User: A lone glycine sits among the helical residues of a site on FMN dependent NADH:quinone oxidoreductase from Actinomycetota. What does this site want from a 93-residue minibinder?

Target: MTHLLHLDSSARRDSFSRQLTARFAESWRAAHPGAEYTYRDLAADPVPLIGEAWTEICDHLLAHGLTDPARYPEAVRTDAQRAAWAVVSPLLDELLAADLVLIGAPMYNFSVPAALKAWIDQVTFPRMSLAGRAFVVANARGGSYGPGTPREAFDHQERYLRDFFAGHYDVTDVTFVNSELTNAVVDPTLSELDGKRLASHAAALAAVDRLAS

Starting binder: SKKLSESLAKLLINILKQLLALADKQYDKVTNNGVPDELLDRFFDIRDTAEDYLEKLQNGEYVEPQDVYDLAEEYADTMDKIQEFIKEAKANQ

Co-folded model of the target and the binder:
Amino acid sequence: MTHLLHLDSSARRDSFSRQLTARFAESWRAAHPGAEYTYRDLAADPVPLIGEAWTEICDHLLAHGLTDPARYPEAVRTDAQRAAWAVVSPLLDELLAADLVLIGAPMYNFSVPAALKAWIDQVTFPRMSLAGRAFVVANARGGSYGPGTPREAFDHQERYLRDFFAGHYDVTDVTFVNSELTNAVVDPTLSELDGKRLASHAAALAAVDRLAS
Amino acid sequence: SKKLSESLAKLLINILKQLLALADKQYDKVTNNGVPDELLDRFFDIRDTAEDYLEKLQNGEYVEPQDVYDLAEEYADTMDKIQEFIKEAKANQ
């Protein structure tokens, strides 16, 4: 069974990252009729921040060498931990069921949205492996961060996610699609960049269509 | 025969409308600064192509999505060269 998990995290309903993920999901579902599709809007329906009970579950997994997600419920022992697990369990089940994970992420403060990070924290445990899954991350950023740009070194968003997927999930099948210069839409001092903004978004859409086929 | 979903057709139409609006905004700059004929021809060919694709899509005809994406890239590349020419021409006068 082929299964797409689609996560959006933009605070804006009409964001560029949402446009990219919506296009990907439409193309992918048309190319994979009968495949399962799960959607979660992390901005509209925020995931809680992890708390003490979550860290106790995590500590128990480490102390007892429980690396297989099927065994994680063994670490859930108190009423507080059961309540924390009730948040984790449906999110983790969606992630483990997916063959492909699509993430929409605007760049907020050079990094990922807080709403996305909250989800990452809830579903990620020590020595967890998601090997064999693929990730597509569709990002939007107000400036330009590609190779040779003045702000290249500030792309902590892509760097963090790449290192996180490889180091924590054992996943190197990650593709990033970036729509850049989005500030040109609203900033009149950037009017000469609006052609480049349009081209950046068109190129991102083209990449999405290729990846989803 | 190939068909576009309603949402994809609307998306492509929006790209072409934005391209044409940007081209209109830059028209005087492009035509009044001694830009070489090669770049002028490319600018006008891009506009003509965008108008053709827009008309086809608005009539429910198929346009290859990649052709629209490529046209946006060609526009950006052409405008970069035009802007660079204008800056260099002013620096030499």

Reply: The structures and binding effects are all model predictions, so experiments might show otherwise. Each step edits the best binder so far, called the template, and is compared with it.

User: Would L19S with Y69L strengthen the binder's grip?

Reply: No, the predicted grip is far weaker. In the template, Leu19 on helix 1 touches target Leu198, while Tyr69 on helix 3 covers target Ala202, Leu205 and Ala206 and hydrogen-bonds to Asp209. The variant cannot be placed reliably, and neither edit can be blamed alone.

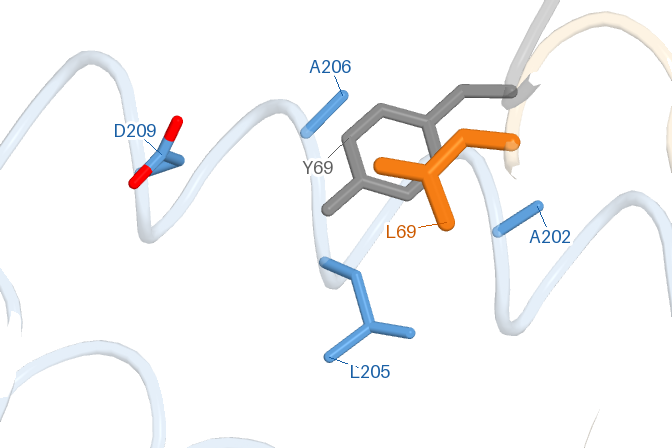
Y69L near target Ala202, Leu205, Ala206 and Asp209, with the old side chain gray, the new one orange and target residues blue. Dashes in these pictures mark polar contacts in a single prediction; the text goes by what most predictions agree on, which may be fewer bonds.

User: Is binding lower or higher after Q83F?

Reply: Higher, as modelled. Gln83 on binder helix 3 only grazes target Glu192, whereas phenylalanine rests against it, perhaps covering its side-chain carbons. Binder Lys25 also gains a salt bridge to target Asp194, and binder Ala76 meets target Lys196. Q83F joins the template.

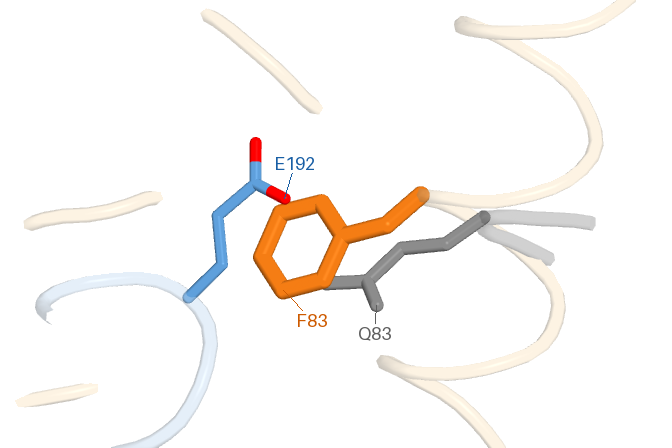
Q83F beside target Glu192.

User: Does the S7P variant show enhanced affinity over the template?

Reply: No, predicted affinity is comparable. Ser7, in a binder loop, hydrogen-bonds to target Glu26. Proline simply leans on that residue, so the bond seems dispensable. The template keeps serine.

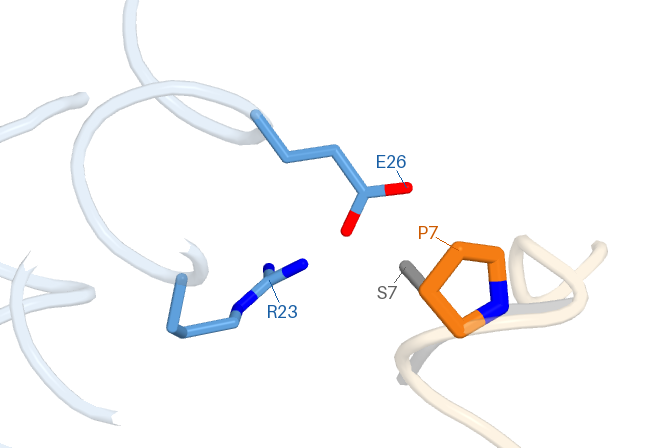
S7P with target Arg23 and Glu26.

User: Is the interaction likely to be reinforced by Y69V?

Reply: No, it is predicted to stay much as it is. Valine gives up the bond to target Asp209 and touches Ala202 and Ala203. New contacts elsewhere, including binder Ile15 with target Ala202, may compensate. Tyr69 stays.

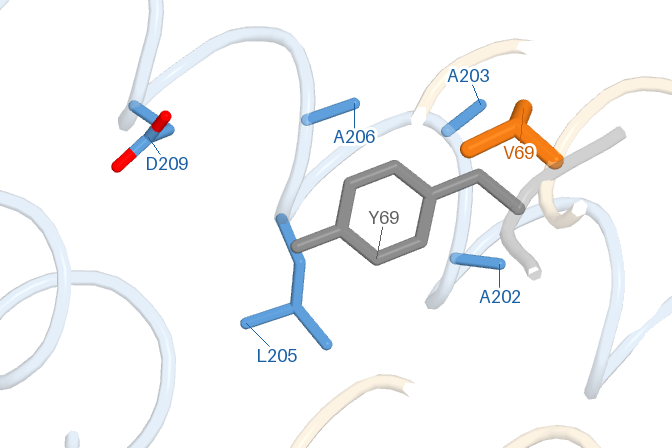
Y69V among target Ala202, Ala203, Leu205, Ala206 and Asp209.

User: Does pairing L22D with E73M lose or gain affinity?

Reply: It gains predicted affinity. On binder helix 3, Glu73 hardly reaches target Ala199, while methionine lies across Ala199 and Ala203. On helix 1, Asp22 trades leucine's contacts with target Asp194 and Leu198 for a negative charge near Asp194. The nonpolar gain plausibly outweighs that repulsion, though neither edit is tested alone. Both enter the template.

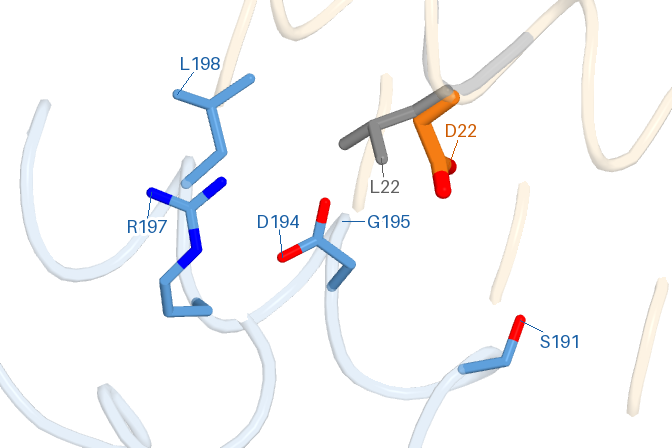
L22D near target Asp194, Arg197 and Leu198.

User: Which direction does binding move with L19V and K29S?

Reply: Downward, in the prediction. Valine still touches target Leu198, but serine loses the salt bridge from Lys29, on binder helix 1, to target Glu192. The template's hydrogen bond from Gln26 to target Ser191 also goes. These losses may matter, as may the shorter valine.

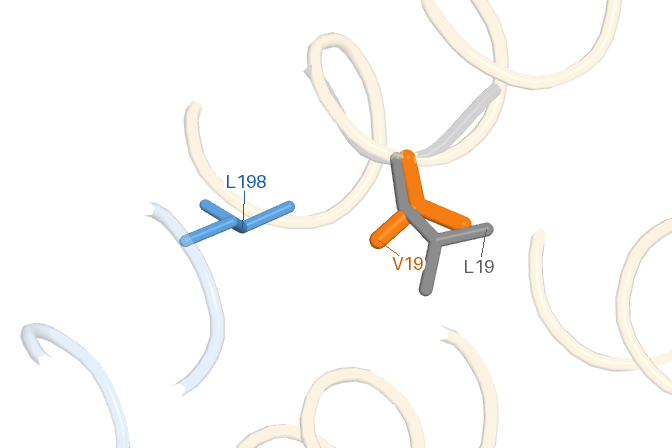
L19V beside target Leu198.

User: Would L19R with Q26Y strengthen the grip?

Reply: No, the modelled grip weakens greatly, and no dependable bound arrangement emerges. Arginine puts charge where the binder met nonpolar target Leu198, and bulky tyrosine replaces the partner of target Ser191. Either could be responsible.

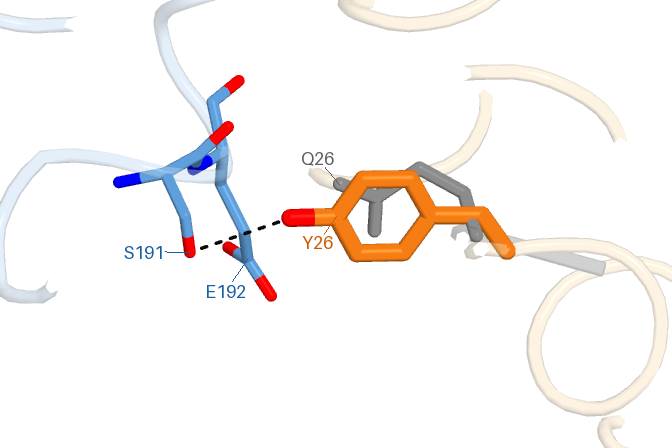
Q26Y with target Ser191 and Glu192.

User: Is binding lower or higher after A76R?

Reply: Lower, by prediction. Ala76 on binder helix 3 skims target Gly195, Lys196 and Ala199. Arginine presses against them, and binder Asp80 loses its packing against target Lys196. Crowding, or positive charge beside that lysine, could explain the drop.

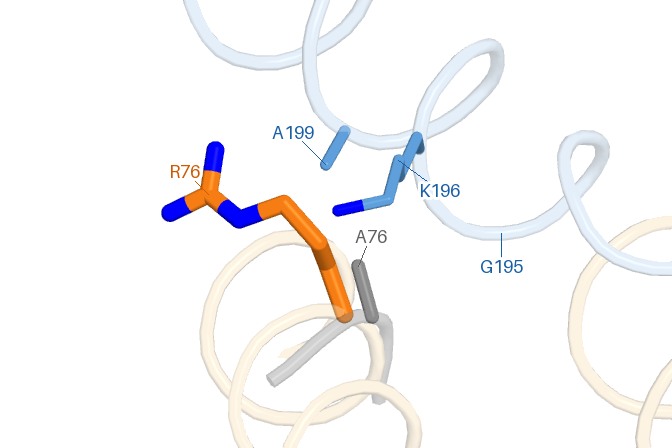
A76R facing target Gly195, Lys196 and Ala199.

User: Do I15M and D22S together enhance affinity?

Reply: No, computed affinity is comparable. On binder helix 1, Ile15 touches target Leu198, whereas methionine reaches Ala202 and Leu205. Serine removes the repulsion near target Asp194, but contacts elsewhere vanish, including binder Leu19 with target Leu198. Gains and losses may cancel, and neither edit is kept.

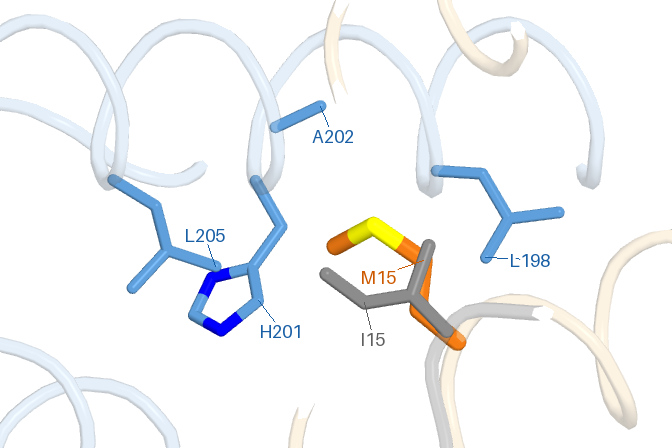
I15M among target Leu198, His201, Ala202 and Leu205.

User: Are Q18E and D28A likely to reinforce the interaction?

Reply: No, it is expected to stay about level. On binder helix 1, Glu18 turns a hydrogen bond with target Arg197 into a salt bridge and still touches Leu198. Binder position 28 has no lasting target contact either way. The cost of taking a charge out of water may offset the bridge. The template stands.

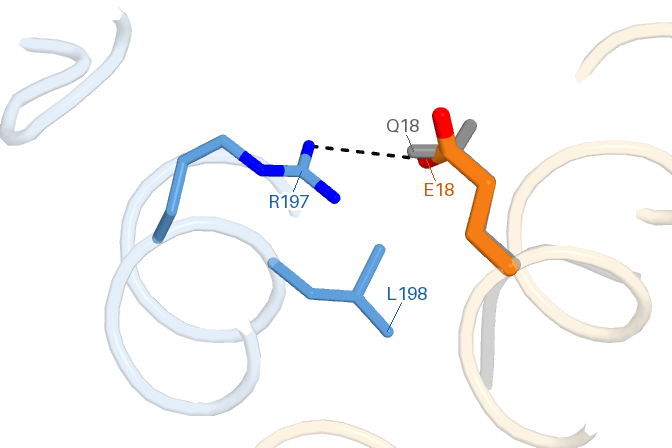
Q18E beside target Arg197 and Leu198.

User: Does L19M lose or gain affinity?

Reply: Neither, as predicted. Methionine meets target Leu198 as leucine does, suggesting that another sizeable nonpolar side chain can serve here. The template retains Leu19.

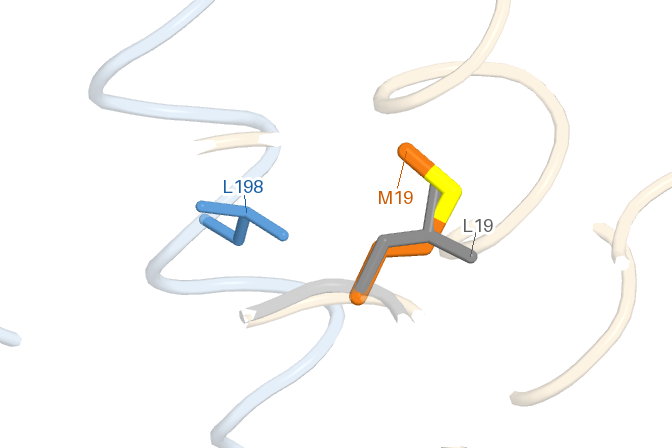
L19M next to target Leu198.

User: Which direction does binding move with Y69D?

Reply: Sharply downward, in the model. Aspartate loses tyrosine's broad contact and only brushes target Ala202 and Ala206, while binder Met73 leaves target Ala199 and Ala203. Since valine is tolerated, the likely trouble is negative charge on a nonpolar patch near target Asp209.

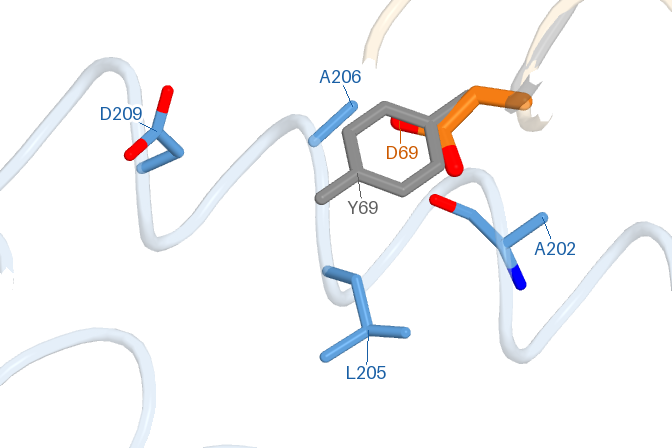
Y69D with target Ala202, Leu205, Ala206 and Asp209.

User: Would Y69T strengthen the grip?

Reply: No, predicted binding stays roughly where it was. Of tyrosine's target partners, threonine keeps only Ala202. Binder Met73 again loses its contacts, while binder Ile15 and Ala76 gain some. This suggests that aspartate's charge matters more than its size. Tyr69 remains.

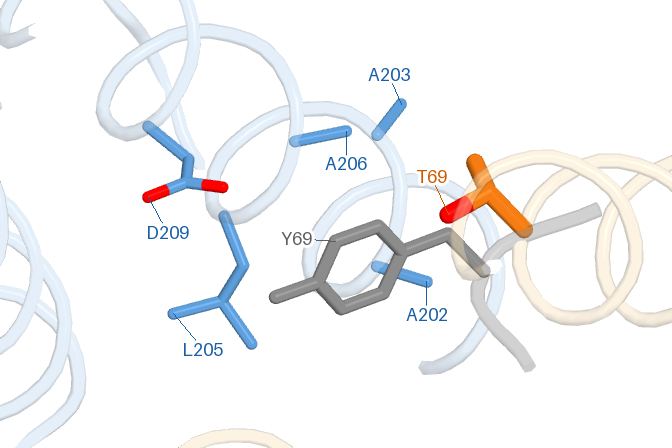
Y69T near target Ala202, Ala203, Leu205, Ala206 and Asp209.

User: Is binding lower or higher after A76G?

Reply: Higher, as computed. Glycine, like alanine, makes only glancing contact with target Gly195, Lys196 and Ala199, so the contacts do not explain the gain. Perhaps the helices settle together more easily. A76G joins the template.

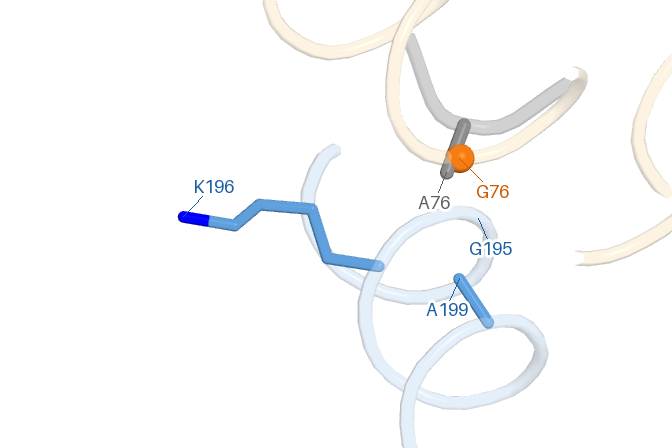
A76G opposite target Gly195, Lys196 and Ala199.

User: Does G76E show enhanced affinity over the template?

Reply: No, predicted affinity is greatly diminished. Glutamate pushes against target Gly195, Lys196 and Ala199 and even forms a salt bridge with Lys196. But binder Gln26 loses its bonds to target Ser191, and binder Met73 leaves target Ala199. With both charges faring poorly here, bulk is the probable cause.

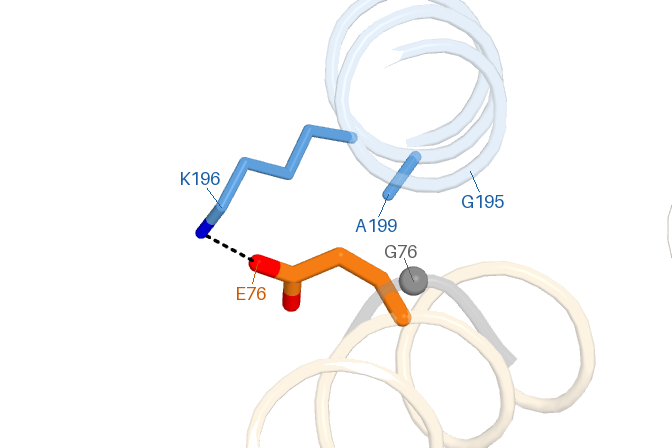
G76E facing target Gly195, Lys196 and Ala199.

User: Is A72W likely to reinforce the interaction?

Reply: No, it is predicted to undermine it severely. Ala72 on binder helix 3 nestles against target Leu198, and with tryptophan the binder finds no convincing placement. The large ring probably cannot fit between the helices.

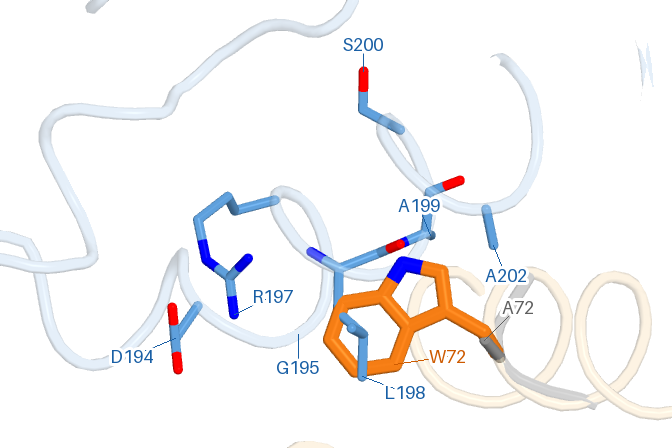
A72W laid onto the template's pose, near target Gly195, Leu198, Ala199 and Ala202.

User: Does K29R lose or gain affinity?

Reply: Neither, in the prediction. Arginine preserves the salt bridge to target Glu192 and adds some packing there, so either positive side chain seems adequate. The template keeps Lys29.

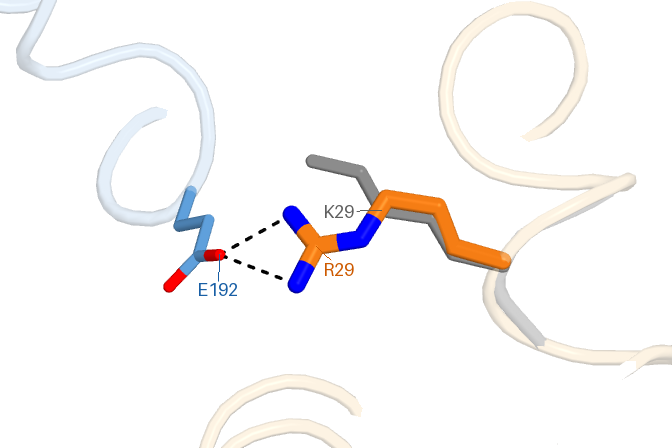
K29R beside target Glu192.

User: Which direction does binding move with F83P?

Reply: Downward, as modelled. Proline loses the ring's contact with target Glu192, and binder Gln26 no longer bonds to target Ser191. Lacking a backbone amide hydrogen, proline may also distort helix 3.

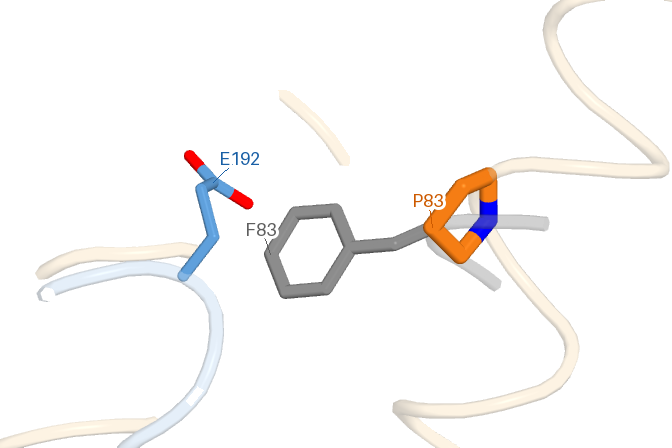
F83P near target Glu192.

User: Which design is best overall?

Reply: The template carrying L22D, E73M, A76G and Q83F. It is predicted to bind far better than the start, with a confidently modelled interface.

Final binder: SKKLSESLAKLLINILKQLLADADKQYDKVTNNGVPDELLDRFFDIRDTAEDYLEKLQNGEYVEPQDVYDLAMEYGDTMDKIFEFIKEAKANQ

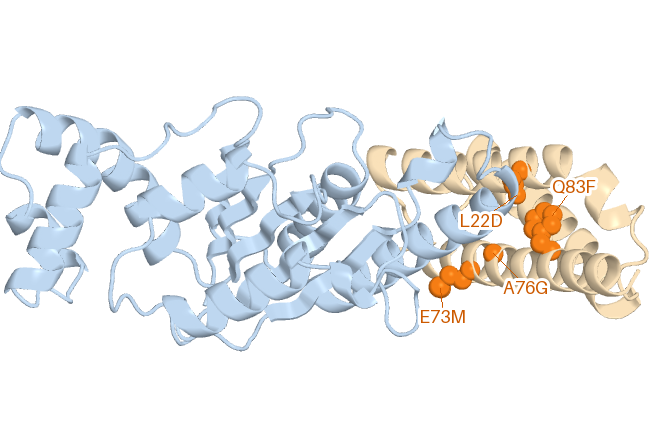
The whole final complex, with the target pale blue, the binder pale orange and side chains that differ from the start as orange spheres.

User: What does this target want from a binder?

Reply: The predictions favor nonpolar cover along the target helix, with binder Leu19 and Ala72 against target Leu198, Met73 over target Ala199 and Ala203, and Tyr69 over target Ala202, Leu205 and Ala206. Methionine also serves at 19, and valine or threonine at 69. Binder position 76, facing target Gly195, does best as glycine, and 83 as phenylalanine against target Glu192.

Around this core, the favored designs keep polar partners: glutamine or glutamate at 18 for target Arg197, Gln26 for target Ser191, lysine or arginine at 29 for target Glu192, and Asp80 for target Lys196.

The predictions argue against bulk at binder positions 72 and 76, aspartate at 69 and proline at 83. Small or charged residues at 19 also look risky, though they appear only alongside other edits.